The target is an ASD2 domain-containing protein from the sponge Amphimedon queenslandica, and the sequence used here may be just one domain of it. The binding site is mostly helical, with nonpolar side chains lying among lysines and arginines.

Target sequence: MSGKMLHLALDIILSDVKMTEKSLIDFHSFNSNCINKDELYRSIFEQDKQLNIIKKRKEYIERRLETPESKLKVKLVTRGKLINKIFKSKKSETQYFRTSLLMKAGREEALVEYKKEIELLQENISITSEQLLMSEKGNIE

Starting design, an 88-residue minibinder with three helices: PSEEEQRDYEDLLFDILDILAPILVMADQAESKEELEEILEDLERLAIEALKEIKSAQKELGIDDPETLEKFEKKFKKAKEKIKKKLQ

Here is the predicted structure of the unmutated complex.
């Protein structure tokens, strides 16, 4: 897969992760201004929500890579049924399948990036939680 | 909804993204205006059918998730605008 195609595939697959990076930046900026406990709780909640999304996305991609198309089941809508409604020319449909096959490497790269983002988010949740704990100890006084 | 039903709903959302990604790659690699126009039509149909499927799934499973519909509408709008800009 060309570097350009891989980069584009990763941008699409990682779009939800960009939101996670924004949350980290917002938290850091917020902490510099002596935030209150409610804001720390809200930050932890939002980060945990994003962590769950990334984990589920990673699990989906793992299943997608491990399971042949014939065994992949979507109870509500089959992939083939949706694809049949989208592509009206055989040329476009054929190009779609070729492109999707080439993006397998892109999905593998997305797993690497999801692992990195999970680790970063887990670390920041830990830091935020520790700050909250220290804030609560200070209030006991 | 059950844990299985919630997973099925989320898998539908991820399937839609996994279909959208190759279409956008095709648009990026298109060599002619005619090819781009056909890809834009395919994307328009994806947008219509995907939003219908999300709405139907939410109704059938009793899931109240209007934020997801809004997110997907925005993703499709941005994708279509990107292709339309290349056609200019």
């Amino acid at each position: 897969m060309s570097g350009k195609m891989l980069h584009l595939a990763l941008d699409i697959i990682l779009s939800d992760v960009k939101m996670t990076e924004k949350s980290l930046i917002d938290f850091h900026s917020f902490n510099s201004n002596c935030i209150n406990k409610d804001e720390l709780y809200r930050s932890i909640f939002e980060q945990d929500k994003q962590l769950n999304i990334i984990k589920k996305r990673k699990e989906y991609i793992e299943r997608r890579l491990e399971t042949p198309e014939s065994k992949l089941k979507v109870k509500l809508v089959t992939r083939g049924k949706l694809i049949n409604k989208i592509f009206k020319s055989k040329k476009s449909e054929t190009q779609y399948f070729r492109t999707s096959l080439l993006m397998k490497a892109g999905r593998e790269e997305a797993l690497v990036e999801y692992k990195k983002e999970i680790e970063l988010l887990q670390e920041n949740i830990s830091i935020t939680s520790e700050q909250l704990l220290m804030s609560e100890k200070g209030n006991i006084e | 909804p059950s844990e299985e039903e919630q997973r099925d709903y989320e898998d539908l959302l991820f399937d839609i993204l996994d279909i959208l990604a190759p279409i956008l790659v095709m648009a990026d690699q298109a060599e002619s205006k005619e090819e781009l126009e056909e890809i834009l039509e395919d994307l328009e149909r994806l947008a219509i059918e995907a939003l219908k499927e999300i709405k139907s799934a939410q109704k059938e499973l009793g899931i109240d998730d209007p934020e997801t519909l809004e997110k997907f509408e925005k993703k499709f709008k941005k994708a279509k605008e990107k292709i339309k800009k290349k056609l200019q």

Every structure and binding outcome here comes from a computer prediction rather than an experiment. Each trial makes its swaps in the parent, the best design so far. Swapped residues always belong to the binder, and the partners they touch belong to the target.

Problem 1. On helix 1, Asp11 rests against target Tyr60 and forms a salt bridge with Arg63, while Gln29 grazes Ser2 and Met5. Would serine in place of both strengthen the binder's grip?

Solution. No, predicted binding stays roughly where it was, and the parent stands. Ser11 only brushes Lys73, and Ser29 has no lasting partner. The bridge from position 11 seems dispensable.

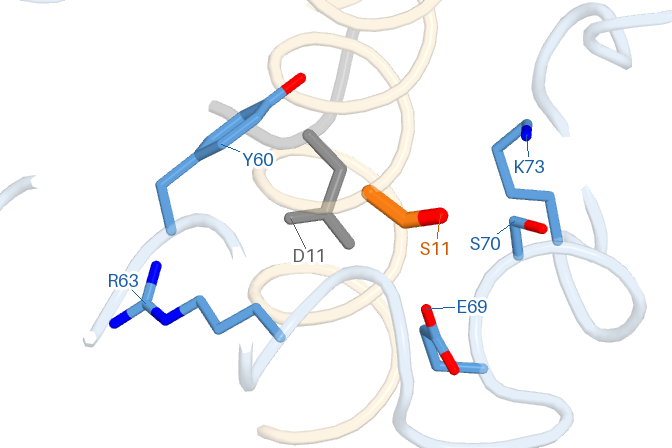
Serine in place of Asp11 near target Tyr60, Arg63 and Lys73, with the old side chain gray, the new one orange and target residues blue. These views use one predicted model apiece and draw its polar contacts as dashes; a bond that most other predictions lack is treated as absent in the text.

Problem 2. Phe14 lies against target Lys56, Arg57 and Tyr60, and Glu67 on helix 3 brushes Lys49. Is there any binding benefit from tyrosine in place of Phe14 and isoleucine in place of Glu67?

Solution. No benefit and no harm are predicted. Tyr14 keeps Arg57 and Tyr60, while Ile67 makes no regular contact. Either aromatic ring can probably cover this patch.

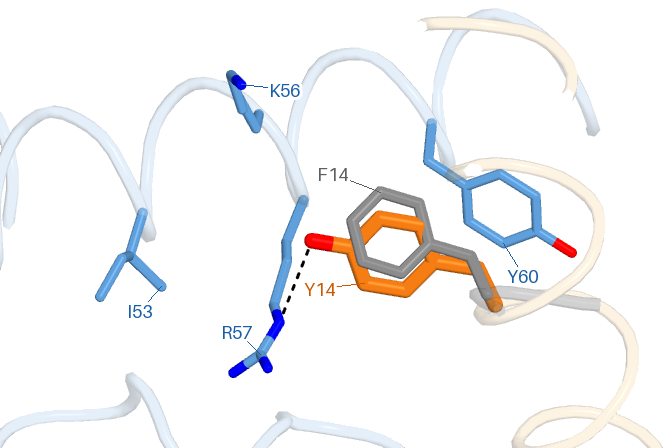
Tyrosine in place of Phe14, with target Lys56, Arg57 and Tyr60.

Problem 3. Ile23 touches target Phe87, and Glu53 on helix 2 touches Val77. Is leucine in place of both positive, negative or null for affinity?

Solution. Null, most likely, by prediction. The binder settles differently, with Leu23 still on Phe87 and Leu53 against Leu82. One branched nonpolar side chain appears to serve as well as another at 23.

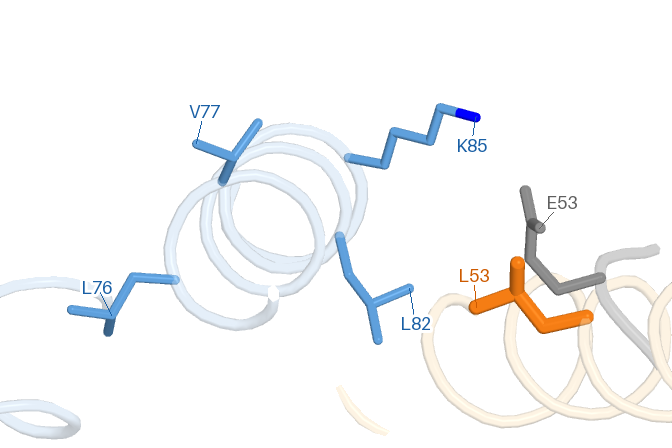
Leucine in place of Glu53, with target Val77, Leu82 and Lys85.

Problem 4. Neither Asp28 nor Lys71 has a consistent partner. Would asparagine in place of Asp28 and glutamate in place of Lys71 disrupt binding?

Solution. No, modelled binding looks undisturbed. Asn28 stays free, and Glu71 touches target His7. With no contacts to give up, these positions may have little to lose.

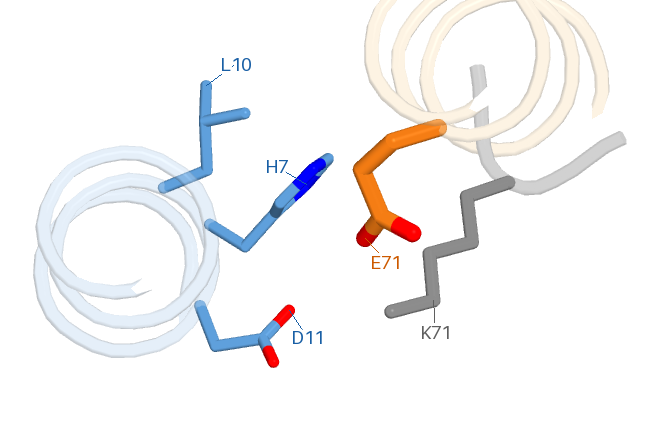
Glutamate in place of Lys71, with target His7, Leu10 and Asp11.

Problem 5. Asp11 meets target Tyr60 and Arg63, and Met26 lies across Gln95, Tyr96 and Thr99. Would tyrosine in place of Asp11 and histidine in place of Met26 tighten the grip?

Solution. No, computed binding is about the same, though the binder repositions. Tyr11 touches Thr67. His26 loses Tyr96 but hydrogen-bonds to Thr99, perhaps an even trade.

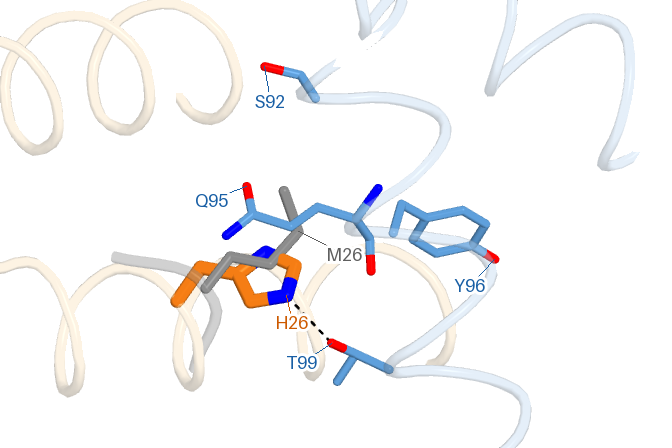
Histidine in place of Met26, with target Gln95, Tyr96 and Thr99.

Problem 6. Ile19 nestles among target Arg79, Leu82, Ile83 and Tyr96, while Glu67 skims Lys49. Does binding benefit from tyrosine in place of Ile19 and leucine in place of Glu67?

Solution. The prediction shows neither gain nor harm. Tyr19 keeps its neighbours except Tyr96 and hydrogen-bonds to the Arg79 backbone. Leu67 finds no firm partner. There seems to be room for a ring at 19.

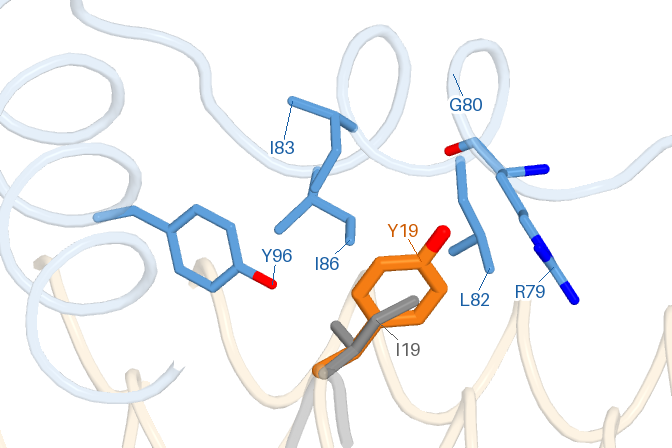
Tyrosine in place of Ile19, with target Arg79, Leu82, Ile83 and Tyr96.

Problem 7. Arg7 sits against the like-charged target Arg63, and Asp28 is unengaged. How do glutamate in place of Arg7 and tyrosine in place of Asp28 rate for affinity?

Solution. Probably null, as modelled. Glu7 pairs with target Lys71, and Tyr28 reaches Met5 and Leu8. Binder Glu10 and Phe14 both lose Lys56, which may offset these gains.

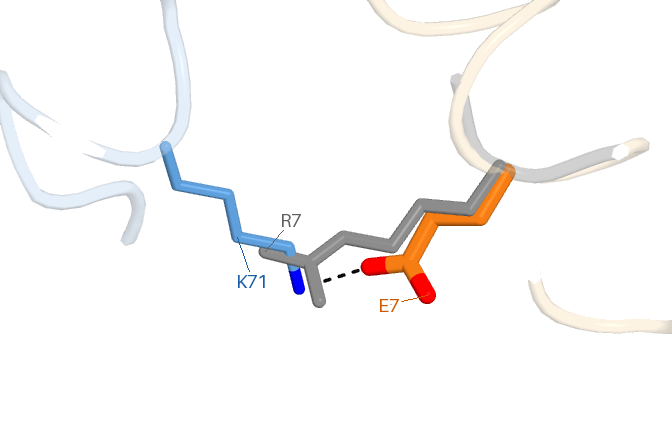
Glutamate in place of Arg7 beside target Lys71, with the old binder laid onto the new pose.

Problem 8. Ile16 grazes target Leu82, and Asp18 forms salt bridges with Arg79 and Arg107. Would tyrosine in place of both disrupt binding?

Solution. Yes, predicted binding suffers, so the parent stays. Tyr16 leans on Leu82, and Tyr18 on Ile13, Tyr60 and Ile61. Leaving the arginines without this acid is a plausible cost, but the swap at 16 could also be responsible.

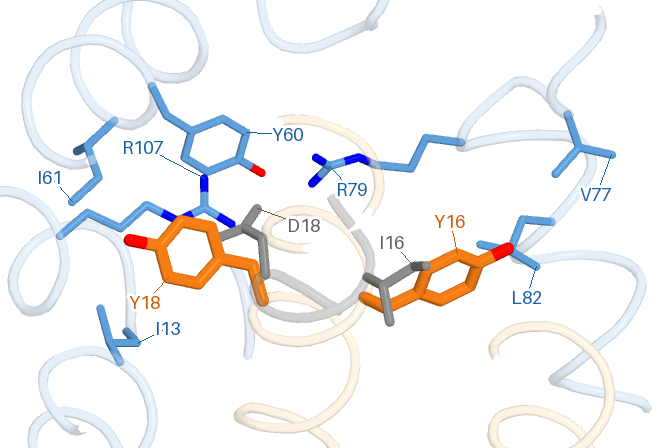
Tyrosines in place of Asp18 and Ile16, with target Ile13, Tyr60, Arg79, Leu82 and Arg107.

Problem 9. Ala21 brushes target Met103, and Pro22 sits among Tyr96, Thr99, Ser100 and Met103. Would isoleucine in place of Ala21 and valine in place of Pro22 strengthen the hold?

Solution. No, expected binding hardly moves. Val22 keeps proline's partners, and Ile21 reaches Ala9, Leu10, Ile13, Tyr60 and Met103. Binder Phe14 slips off Lys56 and Arg57, possibly cancelling the added packing.

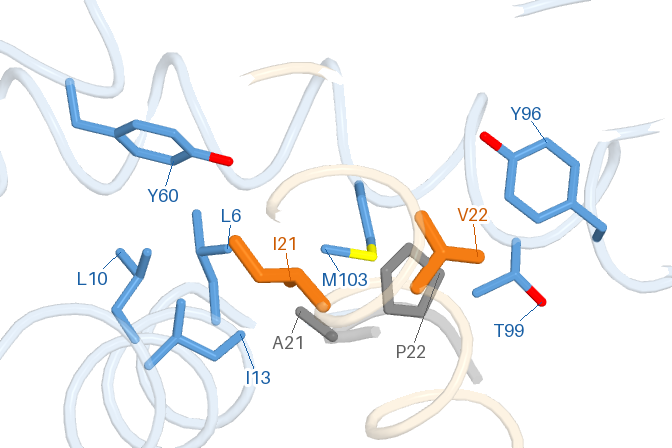
Valine in place of Pro22 and isoleucine in place of Ala21, with target Ile13, Tyr96, Thr99 and Met103.

Problem 10. Asp18 bridges target Arg79 and Arg107. Arg45 on helix 2 lies against Ile86 and Lys88 and hydrogen-bonds to the Ile86 backbone. Is there any benefit from glutamate in place of Asp18 and aspartate in place of Arg45?

Solution. None. The pair is a predicted liability and is dropped. Glu18 bridges Arg64 and Arg107 but merely touches Arg79. Asp45 pairs with Lys88 and loses the backbone bond. Both swaps at 18 accompany a decline, suggesting that aspartate's length matters along with its charge, though neither is tested alone.

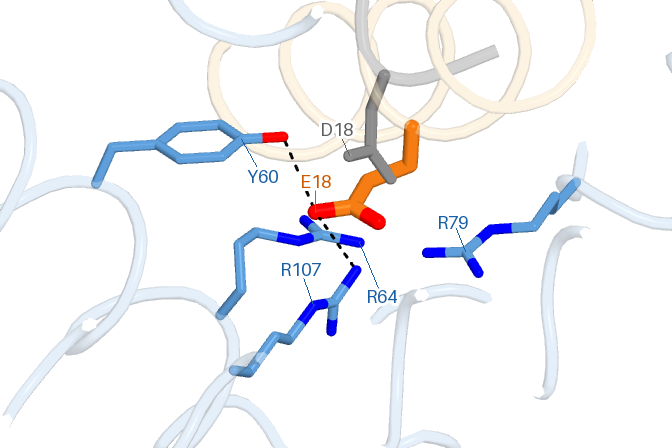
Glutamate in place of Asp18, with target Arg64, Arg79 and Arg107.

Problem 11. Asp15 hydrogen-bonds to target Tyr60 and pairs with Arg79, while Leu17 has no regular partner. Are glutamine in place of Asp15 and isoleucine in place of Leu17 positive, negative or null together?

Solution. Null is the likeliest prediction. Gln15 touches Arg79 without the salt bridge or the bond to Tyr60, and Ile17 meets Ile13. New packing may make up for the lost polar links.

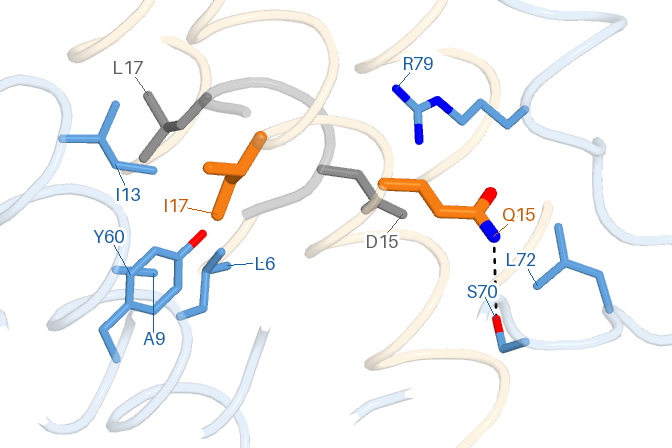
Glutamine in place of Asp15 and isoleucine in place of Leu17, with target Ile13, Tyr60 and Arg79.

Problem 12. Leu17 is unengaged, and Pro22 touches target Tyr96, Thr99, Ser100 and Met103. Would glutamate in place of Leu17 and threonine in place of Pro22 disrupt binding?

Solution. No, they enhance predicted binding, and this design becomes the parent. Glu17 forms a salt bridge with Arg57, which neither leucine nor isoleucine can do. Thr22 keeps proline's neighbours, as valine does. The bridge is an appealing explanation, but threonine may contribute too.

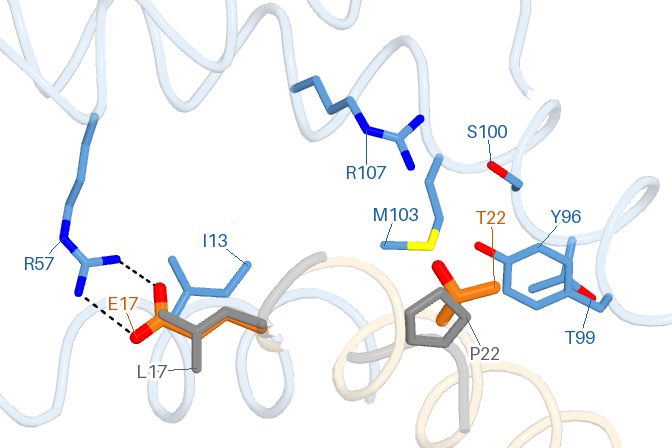
Threonine in place of Pro22 and glutamate in place of Leu17, with target Arg57, Tyr96, Thr99 and Met103.

Problem 13. In the new parent, Leu24 lightly touches target Met5 and Ile12, and Arg45 holds Ile86 and Lys88. Would phenylalanine in place of Leu24 and glutamine in place of Arg45 strengthen the grip?

Solution. No, modelled binding stays level while the binder changes position. Phe24 covers Met5, Leu8, Ala9 and Ile12, whereas Gln45 only skims Thr78. Better nonpolar cover at 24 may balance the loss at 45.

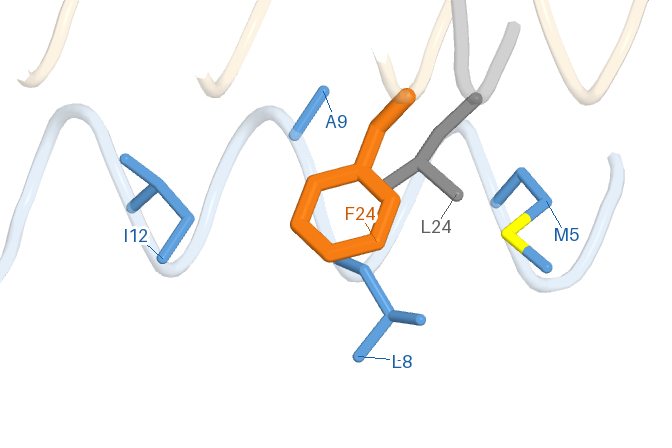
Phenylalanine in place of Leu24, with target Met5, Leu8, Ala9 and Ile12.

Problem 14. Leu20 rests on target Ile12, and Val25 on Thr99 and Met103. Is any binding gained with phenylalanine in place of Leu20 and threonine in place of Val25?

Solution. Nothing is gained or lost in the prediction. Phe20 makes no lasting contact, but binder Ala21 picks up Ile12. Thr25 keeps valine's partners and adds Met5, probably because the two side chains share a shape.

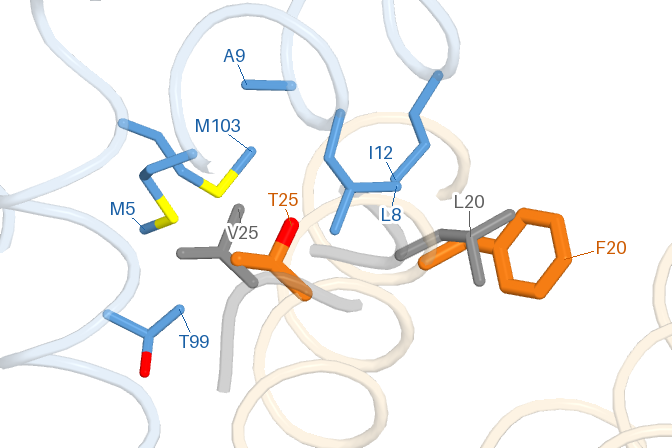
Threonine in place of Val25 and phenylalanine in place of Leu20, with target Met5, Ile12, Thr99 and Met103.

Problem 15. On helix 3, Lys71 now forms a salt bridge with target Asp16, and Lys78 has no fixed partner. Is glutamate in place of both positive, negative or null for affinity?

Solution. Positive, most likely, as computed, and this becomes the parent. Neither glutamate holds the target, so their contacts do not explain the gain. A more negative binder may suit this arginine-rich site. Yet Glu71 brings no gain in trial 4, so the effect may depend on Glu78 or on the changed parent.

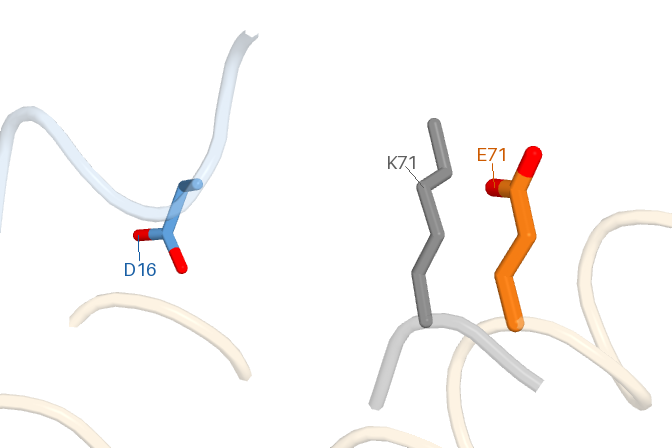
Glutamate in place of Lys71, with target Asp16.

Problem 16. In this parent, Arg7 has no consistent partner, and Ile16 brushes target Leu82. Would glutamate in place of Arg7 and glutamine in place of Ile16 disrupt binding?

Solution. Yes, binding is predicted to weaken, and neither swap is kept. Glu7 bridges Arg63 and Gln16 still brushes Leu82, so these contacts offer no explanation. Glu7 is tolerated in trial 7, whereas both swaps at 16 accompany a decline. Isoleucine may support the binder's own packing.

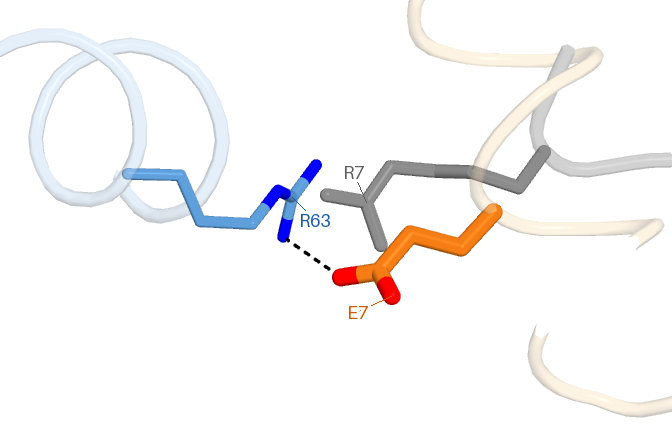
Glutamate in place of Arg7, with target Arg63.

Problem 17. Leu24 lies on target Ile12, and Glu53 grazes Thr78, Leu82 and Lys85. Would aspartate in place of both strengthen the grip?

Solution. No, the modelled grip weakens, and the parent stands. Asp53 touches Val77, and Asp24 remains against Ile12. A charge on that nonpolar patch is probably costly, since leucine and phenylalanine both fit there, though Asp53 may share the blame.

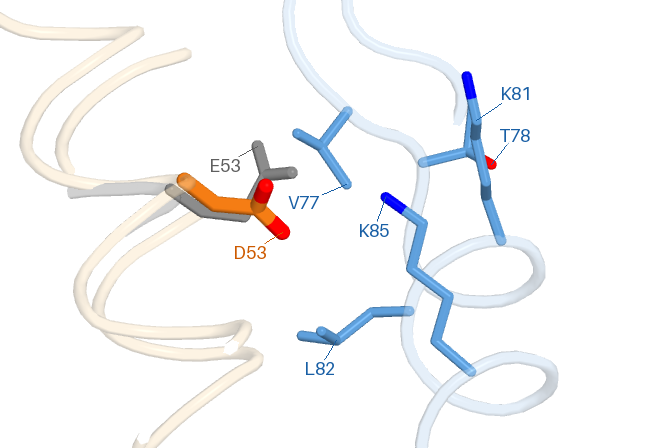
Aspartate in place of Glu53, with target Val77, Thr78, Leu82 and Lys85.

The best design comes from trial 15 and carries Glu17, Thr22, Glu71 and Glu78. It is predicted to bind far better than the starting design, with a confidently modelled interface.

Final sequence: PSEEEQRDYEDLLFDIEDILATILVMADQAESKEELEEILEDLERLAIEALKEIKSAQKELGIDDPETLEEFEKKFKEAKEKIKKKLQ

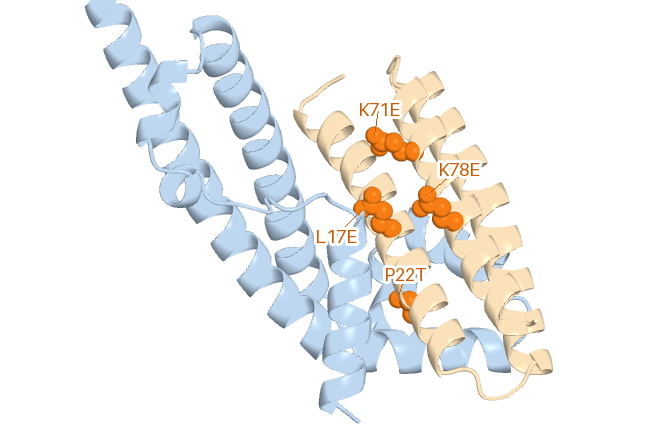
The whole final complex, with the target pale blue, the binder pale orange and the side chains that differ from the start as orange spheres.

The predictions favor a binder whose first helix offers acids to the target's basic residues. Binder Glu10 pairs with target Lys56, Asp11 with Arg63, Asp15 with Arg79, Glu17 with Arg57, and Asp18 with Arg64, Arg79 and Arg107. Positions 11 and 15 tolerate neutral replacements, while 18 looks safest as aspartate.

They also favor an aromatic ring at 14 against target Tyr60, nonpolar bulk at 19 and 23 near Leu82 and Phe87, and compact side chains at 22 and 25 against Thr99 and Met103. Position 24 suits a nonpolar side chain over Ile12. On helix 2, binder Arg45 and Leu46 hold target Ile86, and Glu49 pairs with Lys85. On helix 3, Lys75 pairs with target Asp16, and glutamates at 71 and 78 are favored together.

The changes to avoid are replacing Ile16 or Asp18 and putting aspartate at 24, 45 or 53, although each warning rests on paired swaps. Extra contacts or a new salt bridge do not by themselves promise better predicted binding.